Client: How does a nanobody grip a mostly helical surface where greasy leucines, methionines and phenylalanines lie among charged and polar side chains? The target is a transcriptional regulator from Minhovirus, possibly just one domain of it.

Target sequence: MNKERAELLRRFWTAMDVLIEEQKTTISKVVGNNISLAKQKELNPTLDRMRLFAERLNLNFTEYLTKITNEMEKINDSKR

Starting nanobody: EVQLQESGGGLVQAGGSLRLSCAASGSISSFKYVGWYRQAPGKQREVVAVISSSGFELYVDSVKGRFTISRDNAKNTVYLQMNSLKPEDTAVYYCNVATGTPSGESEWGKGTLVTVSS

In silico complex, binder last:
């Protein structure tokens, strides 16, 4: 896994922690399998799994994609 | 108000490759994400791959490792590189913003047909 993908995954899972906290749930309830990799911010999700994440976060898929992208953009440490 | 147009489909033998293009009328950097979708005869349209404005590529299991979504901001174009094609990949392929659509009749283009022969 290249450095760019690893950084995107870290931002993705950091963003997921925000959404999980907002929904007052747990990473275990949302992710199910491979929770250790998700907590380490290394789990590479597929769209199939992300549909399940959205459902468990009480979001439709489009709303979820928008929220996760917005949160990932906030986490991006721009060099500016 | 941004319009997306698909191209690049065709007939290809199993194991072959195709590259689909999704040309945008406006800057693609203004989209949070763009998705490729496909609809096989008699089936519902399904998502295949998504790419975010930050370059985060996401795939369904059935195409992961074979398909690559990418974007070229200079050309206002999103691509789907399809390798190791299988007959079950036969479908009409569409691109659209992944921010949801109203009813299924609006915001979808005609798509581009991909036929994979055995």
């Amino acid at each position: 896994m290249n450095k760019e993908r690893a950084e995107l995954l870290r931002r993705f899972w950091t963003a997921m922690d925000v959404l999980i906290e907002e929904q007052k749930t747990t990473i275990s309830k949302v992710v199910g399998n491979n929770i250790s990799l998700a907590k380490q911010k290394e789990l590479n999700p597929t769209l199939d799994r992300m549909r399940l994440f959205a459902e468990r976060l009480n979001l439709n898929f489009t709303e979820y994609l928008t929220k996760i992208t917005n949160e990932m953009e906030k986490i991006n440490d721009s060099k500016r | 108000e941004v319009q997306l147009q698909e191209s690049g489909g065709g007939l290809v033998q199993a194991g072959g490759s195709l590259r689909l293009s999704c040309a945008a009328s406006g800057s693609i950097s203004s989209f949070k994400y763009v998705g490729w979708y496909r609809q096989a005869p008699g089936k519902q349209r399904e998502v295949v791959a998504v790419i975010s404005s930050s370059g985060f590529e996401l795939y369904v299991d059935s195409v992961k490792g074979r398909f690559t979504i990418s974007r070229d901001n200079a050309k206002n174009t999103v691509y789907l590189q399809m390798n190791s094609l299988k007959p079950e990949d036969t479908a009409v392929y569409y691109c659209n913003v992944a921010t949801g659509t109203p009813s299924g009749e609006s915001e979808w283009g005609k798509g581009t047909l991909v036929t994979v022969s055995s």

Consultant: It has to cover nonpolar surface without leaving polar groups cut off from both water and a partner. Every structure here is computed, and every effect on binding is a judgement drawn from the predicted interface, with nothing measured. Each mutant is compared with the incumbent, the best design so far. Numbering runs sequentially along each chain and follows no antibody scheme.

Client: What happens to binding if we go with Gly104→Asn in the binder?

Consultant: It is predicted to improve. Gly104, in the CDR3 loop, has no consistent contact with the target, and the asparagine only grazes the target's Thr62. So light a touch hardly explains the gain, though replacing a flexible glycine may steady the loop. This mutant becomes the incumbent.

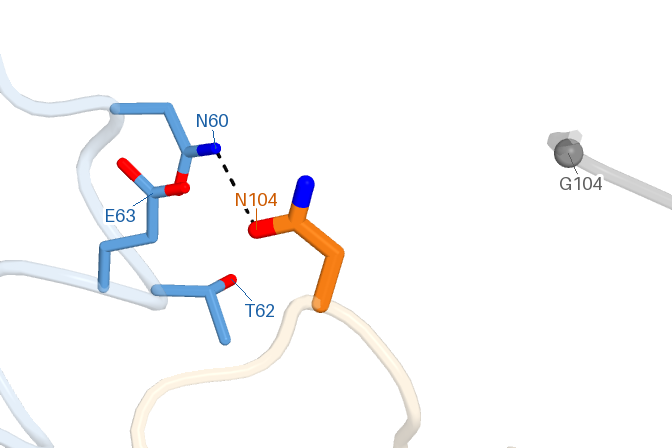
Gly104→Asn, with the old binder overlaid on the new pose, the old side chain gray, the new one orange, and target residues Asn60, Thr62 and Glu63 blue. Each close-up shows one of several predicted models, with close polar atoms joined by dashes; the text follows the consensus of the predictions, so the two can differ.

Client: Estimate whether Leu58→Phe improves, impairs or maintains binding.

Consultant: It likely impairs it severely. In the incumbent, Leu58 of CDR2 nestles against the target's Leu47 and Met50, whereas the mutant cannot be placed reliably on the target. Both side chains are hydrophobic, so I suspect the larger, flat ring is a poor fit. Leucine stays.

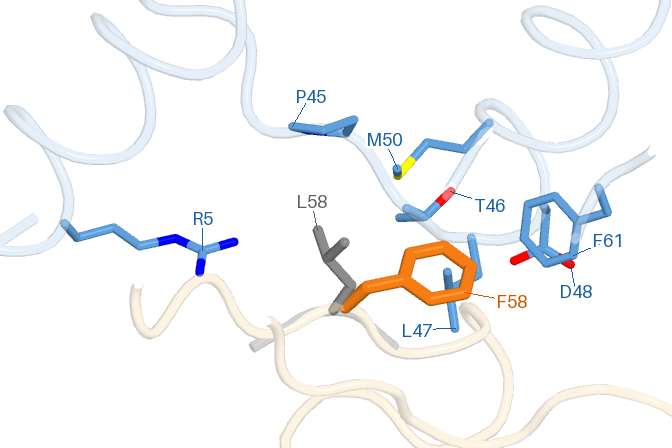
Leu58→Phe, overlaid on the earlier design's pose, with target residues including Leu47, Met50 and Phe61.

Client: Would you expect Phe56→Leu with Tyr59→Ser to destabilise the complex?

Consultant: Yes, it is likely much less stable. Both positions are in CDR2. Phe56 lies against the target's Arg5, Leu8, Leu9, Phe12 and Met72, while its replacement holds no lasting contact. Tyr59 makes a backbone-to-backbone hydrogen bond with the target's Leu47, which serine merely brushes, and binder Glu57 loses its backbone bond to Arg5. Losing the ring plausibly matters, but this pair cannot apportion the blame.

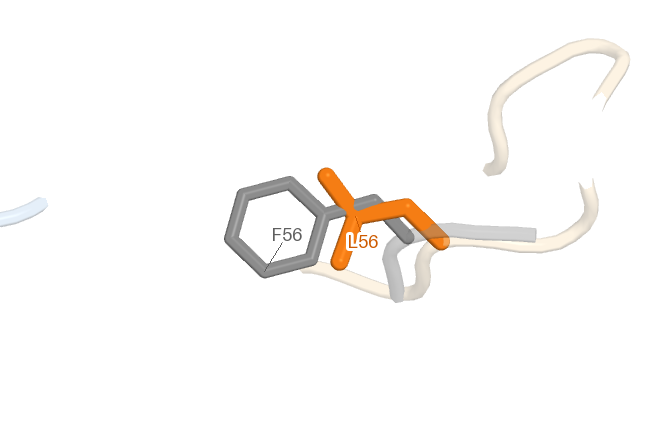
Phe56→Leu, with the old binder overlaid on the new pose and no target residue near enough to draw.

Client: Tell me plainly whether Glu57→Thr helps or harms binding.

Consultant: It harms predicted binding badly in this incumbent. Glu57, in CDR2, has a backbone hydrogen bond to the target's Arg5, and with threonine no dependable binding arrangement emerges. Threonine has the same backbone groups to offer, so that contact does not explain the drop.

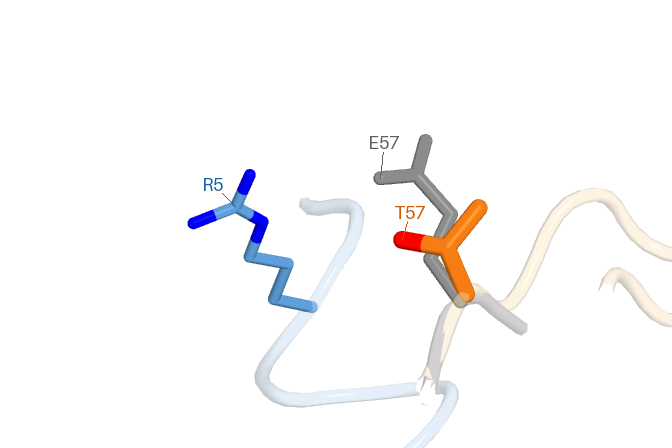
Glu57→Thr beside the target's Arg5.

Client: Would the mutant with Lys32→Thr and Gly55→Leu be preferred over the incumbent?

Consultant: No, the incumbent is expected to bind far better. Lys32, in CDR1, rests on the target's Thr69 and Glu73, hydrogen-bonds to Asn70 and forms a salt bridge with Glu73. The short, neutral threonine only skims Thr69 and Asn70. In CDR2, Leu55 trades glycine's faint touch on the target's Leu8 for packing against Thr69 and Met72. Binder Val47 gains contact with the target's Arg51, but Phe56 loses Arg5, Leu9 and Phe12. The new packing apparently cannot repay these losses, whichever mutation causes them.

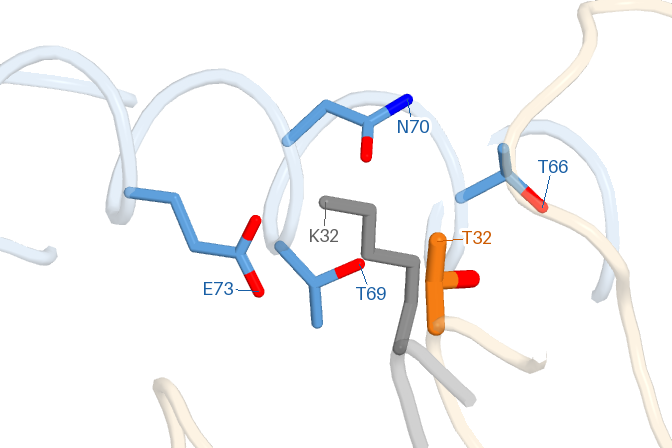
Lys32→Thr with the target's Thr66, Thr69, Asn70 and Glu73.

Client: What happens to binding with Gly100→Ser?

Consultant: It is predicted to get much weaker. At this CDR3 position, both residues just brush the target's Thr66 and Asn70, so the contacts offer no explanation. The loop may need a backbone shape that glycine adopts more easily.

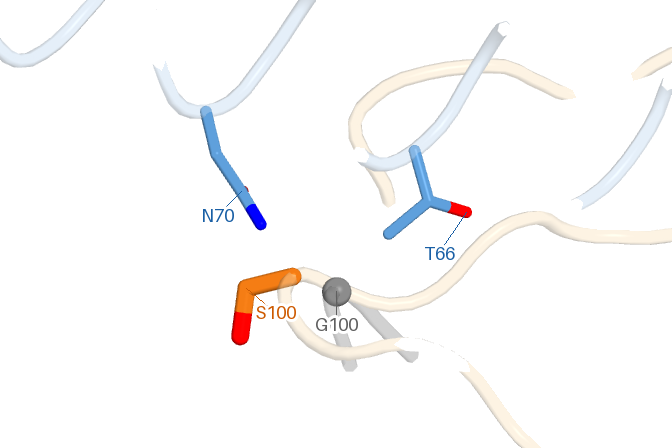
Gly100→Ser with the target's Thr66 and Asn70.

Client: What is your estimate for Glu57→Ala: improved, impaired or maintained?

Consultant: Likely impaired, and heavily. The incumbent's backbone bond to the target's Arg5 gives way to an uncertain placement of the whole binder. Alanine removes a polar side chain near that arginine, which may matter, although the bond itself does not require one.

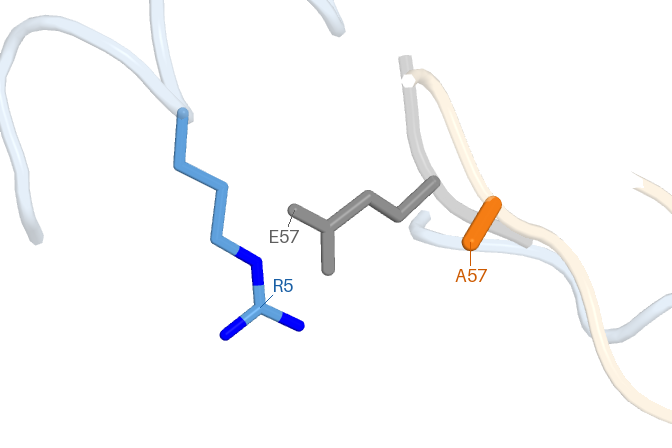
Glu57→Ala beside the target's Arg5.

Client: Would you expect Ser103→Tyr to destabilise the complex?

Consultant: Yes, the computed loss is large. Ser103, in CDR3, lightly touches the target's Thr62, while tyrosine finds no steady partner. The binder also shifts on the target, and its Phe56 loses contact with the target's Leu9. Perhaps accommodating the bulky ring disturbs packing elsewhere.

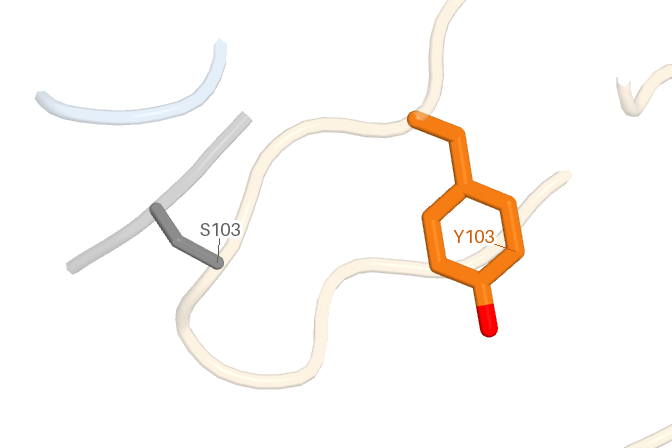
Ser103→Tyr, with the old binder overlaid on the new pose and no target residue within drawing range.

Client: Plainly, does Phe56→Ile help or harm?

Consultant: It harms modelled binding greatly. Phenylalanine spans the target's Arg5, Leu8, Leu9, Phe12 and Met72, and with isoleucine there is no trustworthy pose. Being greasy seems insufficient here: a smaller, branched side chain probably cannot cover what the broad ring covers.

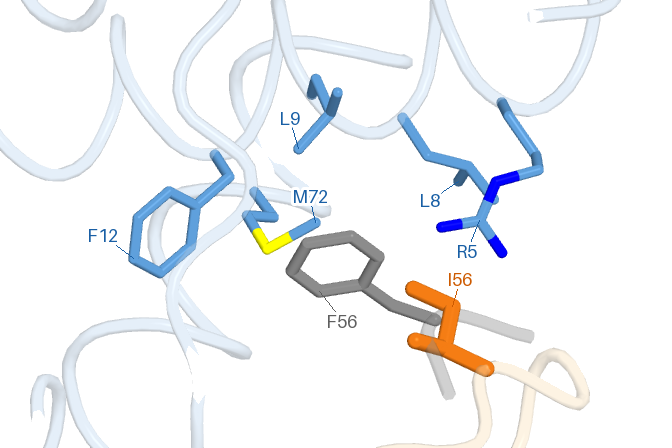
Phe56→Ile among the target's Arg5, Leu8, Leu9, Phe12 and Met72.

Client: Would Ser54→Gly be preferred over the incumbent for engaging the target?

Consultant: No, the predictions favor the incumbent by a wide margin. Ser54, in CDR2, hydrogen-bonds to the target's Arg11, and the glycine mutant finds no convincing position on the target. Removing the side chain may leave a gap, loosen the loop, or both.

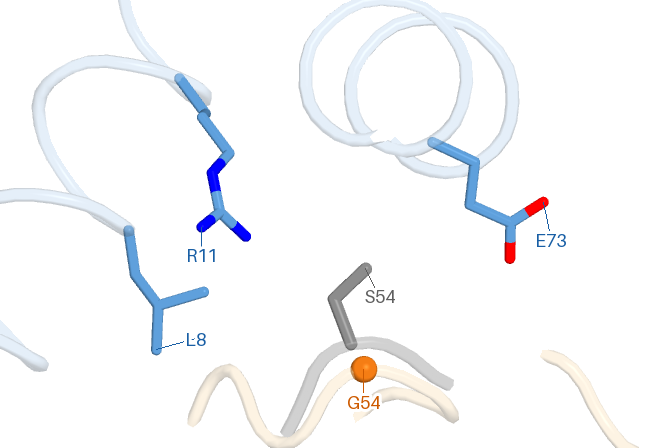
Ser54→Gly with the target's Leu8, Arg11 and Glu73.

Client: What happens if we go with Lys32→Asn and Thr101→Tyr?

Consultant: Predicted binding falls sharply. Asn32 keeps lysine's contacts with the target's Thr69 and Asn70 but gives up the salt bridge to Glu73. In CDR3, Thr101 scarcely meets the target's Thr66, whereas tyrosine leans on Asn70 and Lys74. Binder Tyr33 gains packing against Thr69, and Asn104 a hydrogen bond to Asn70. However, CDR2 loses its backbone bonds to the target's Arg5 and Leu47, along with Phe56's contact with Leu9. That looks like a poor exchange, though neither mutation is isolated.

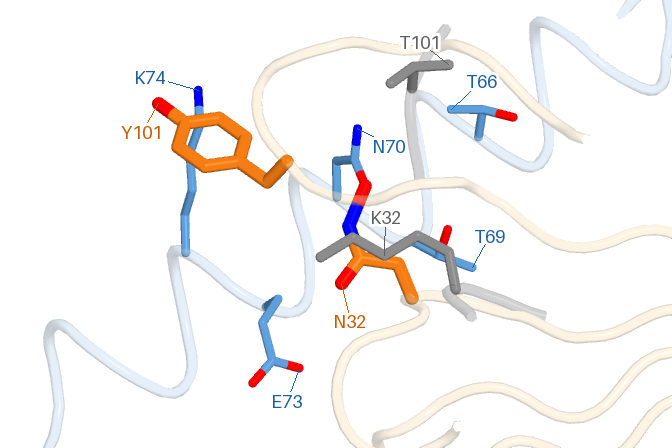
Lys32→Asn and Thr101→Tyr with the target's Thr66, Thr69, Asn70, Glu73 and Lys74.

Client: Estimate the effect on binding of Gly55→Tyr plus Glu57→Tyr.

Consultant: They likely impair it drastically. Gly55 sits just within reach of the target's Leu8, and Glu57 makes the backbone bond to Arg5. The mutant's placement is too uncertain to assign contacts. Two large rings flanking the binder's Phe56 could crowd CDR2, but either might suffice.

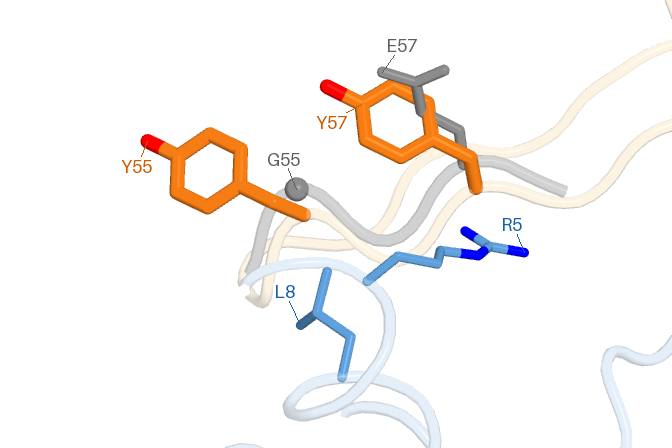
Gly55→Tyr and Glu57→Tyr, overlaid on the earlier design's pose, with the target's Arg5 and Leu8.

Client: Would Leu58→Ser with Gly100→Ser destabilise the complex?

Consultant: Yes, it is likely strongly destabilised. No reliable pose remains to compare with Leu58's packing against the target's Leu47 and Met50, or Gly100's glancing contact with Thr66 and Asn70. A small polar serine seems ill suited to replacing leucine, but Gly100→Ser is already very damaging alone, so the cost at position 58 is unknown.

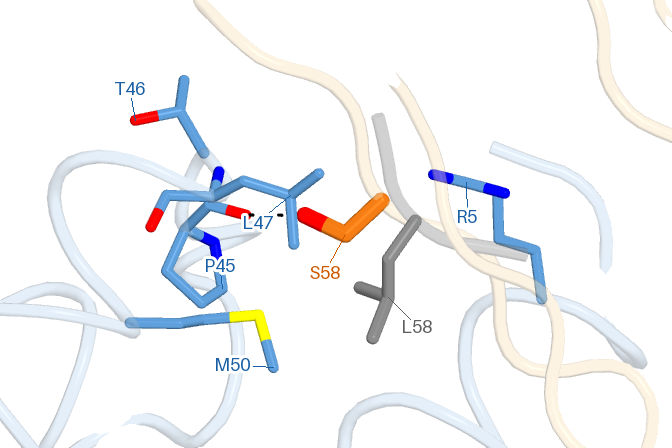
Leu58→Ser with target residues including Pro45, Leu47 and Met50.

Client: Tell me plainly whether Ser54→Val helps or harms.

Consultant: It helps, according to the prediction. Serine's hydrogen bond to the target's Arg11 is replaced by packing against Arg11, Met72 and Glu73, and the binder's framework Asp61 gains a hydrogen bond to the target's Thr46. Arginine and glutamate have nonpolar stems beneath their charged tips, which valine may cover along with the methionine. Given the glycine result, filling this space seems to matter more than the hydroxyl. The new incumbent carries Val54 and Asn104.

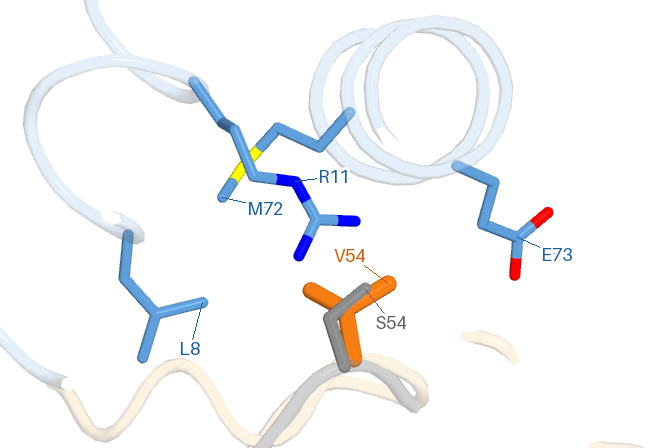
Ser54→Val with the target's Leu8, Arg11, Met72 and Glu73.

Client: Would Leu58→Phe, made in this new incumbent, be preferred over it?

Consultant: No, the incumbent is predicted to bind far better. Phenylalanine keeps leucine's contacts with the target's Leu47 and Met50 and even reaches Phe12, so the contacts alone do not account for the loss. With the same outcome in two backgrounds, I infer that leucine's shape fits better.

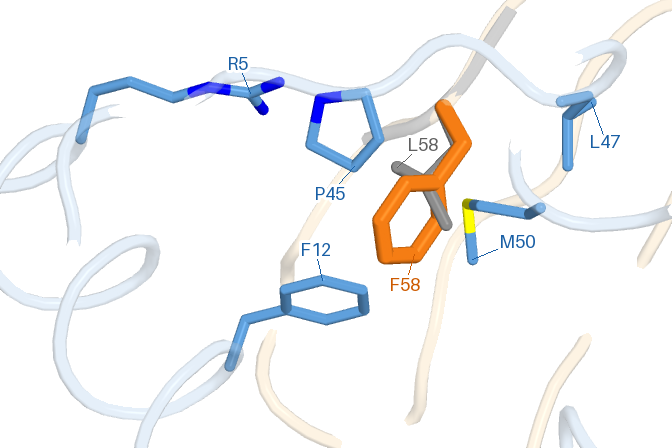
Leu58→Phe with the target's Arg5, Phe12, Pro45, Leu47 and Met50.

Client: What happens to binding with Phe56→Leu alone?

Consultant: It is expected to get weaker. Leucine retains the target's Phe12 and Met72 but lets go of Arg5, Leu8 and Leu9. As with isoleucine, the smaller side chain seems unable to span the patch. Phe56 stays.

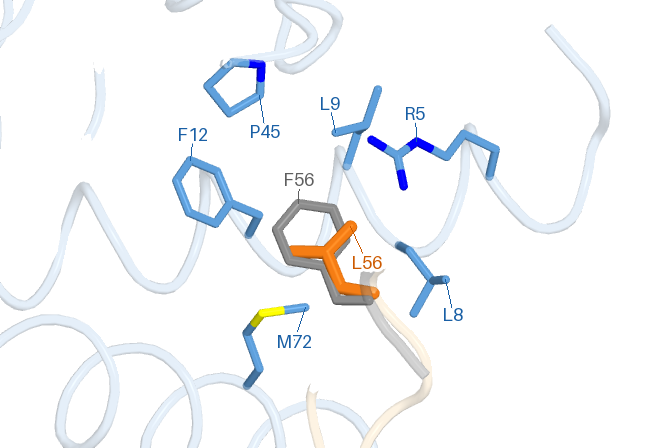
Phe56→Leu with target residues including Arg5, Leu8, Leu9, Phe12 and Met72.

Client: Estimate whether Val50→Pro improves, impairs or maintains binding.

Consultant: It likely impairs it a great deal. Both residues, at the start of CDR2, sit against the target's Leu47, so the cause is not evident in the contacts. Proline restricts the backbone and lacks an amide hydrogen, which could distort the strand leading into the loop.

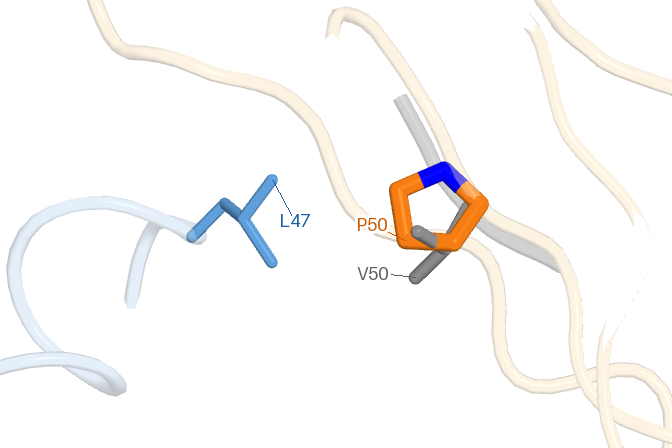
Val50→Pro beside the target's Leu47.

Client: Would you expect Glu57→Thr with Ala98→Val to destabilise the complex?

Consultant: No, the complex is likely stabilised, and both mutations are kept. Thr57 preserves the backbone bond to the target's Arg5 and adds another hydrogen bond to it. In CDR3, Ala98 has no regular partner, whereas valine presses against the target's Thr62. Binder Ser103 and Glu105 gain hydrogen bonds to the target's Thr66 and Thr62 respectively, while Asp61 loses its bond to Thr46. Valine may help seat CDR3. Still, Glu57→Thr fares badly alone in the earlier background, which also lacks Val54, so the reversal cannot be credited to any one mutation.

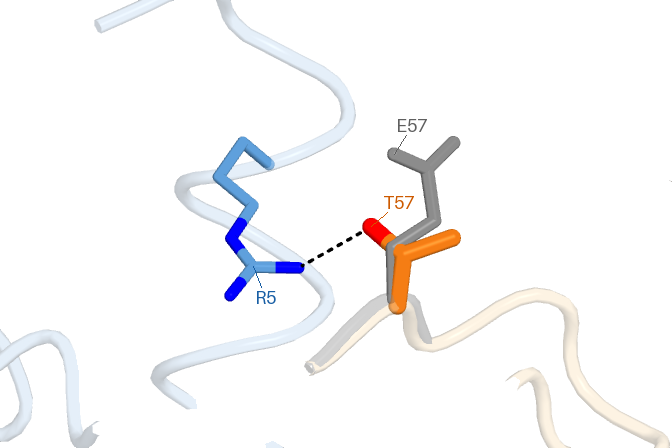
Glu57→Thr with the target's Arg5.

Client: Which design comes out best overall?

Consultant: The one carrying Ser54→Val, Glu57→Thr, Ala98→Val and Gly104→Asn. It is predicted to bind far better than the starting nanobody, and its interface is modelled with confidence.

Final sequence: EVQLQESGGGLVQAGGSLRLSCAASGSISSFKYVGWYRQAPGKQREVVAVISSVGFTLYVDSVKGRFTISRDNAKNTVYLQMNSLKPEDTAVYYCNVVTGTPSNESEWGKGTLVTVSS

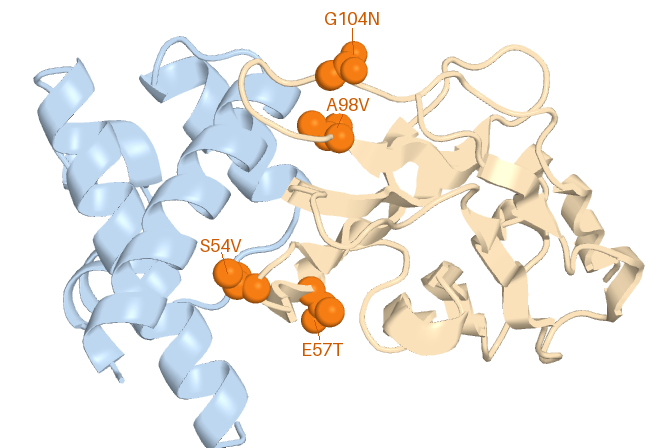
The whole final complex, with the target pale blue, the binder pale orange and the side chains that differ from the start as orange spheres.

Client: So what does this target want from a binder?

Consultant: The predictions favor a closely fitted hydrophobic CDR2. That means phenylalanine at 56 across the target's Leu8, Leu9, Phe12 and Met72, leucine at 58 against Leu47 and Met50, and a compact valine at 54. Binder Val47, Val50 and Val60 also gather around the target's Leu47, while Tyr33 covers its Leu65.

Around that core they favor polar anchors: backbone bonds from binder positions 57 and 59 to the target's Arg5 and Leu47, and a lysine at 32 paired with its Glu73, although that lysine is only ever changed alongside another residue. Threonine at 57 is supported only in company with Val54 and Val98. In CDR3, the favored combination is Val98, Gly100, Ser103 and Asn104, with the loop hydrogen-bonding to the target's Thr62 and Thr66.

They argue against smaller aliphatic residues at 56, phenylalanine at 58, glycine at 54, alanine at 57, proline at 50, serine at 100 and tyrosine at 103, and less conclusively against bulk at 55. New contacts are favored only where the existing CDR2 packing and backbone bonds survive.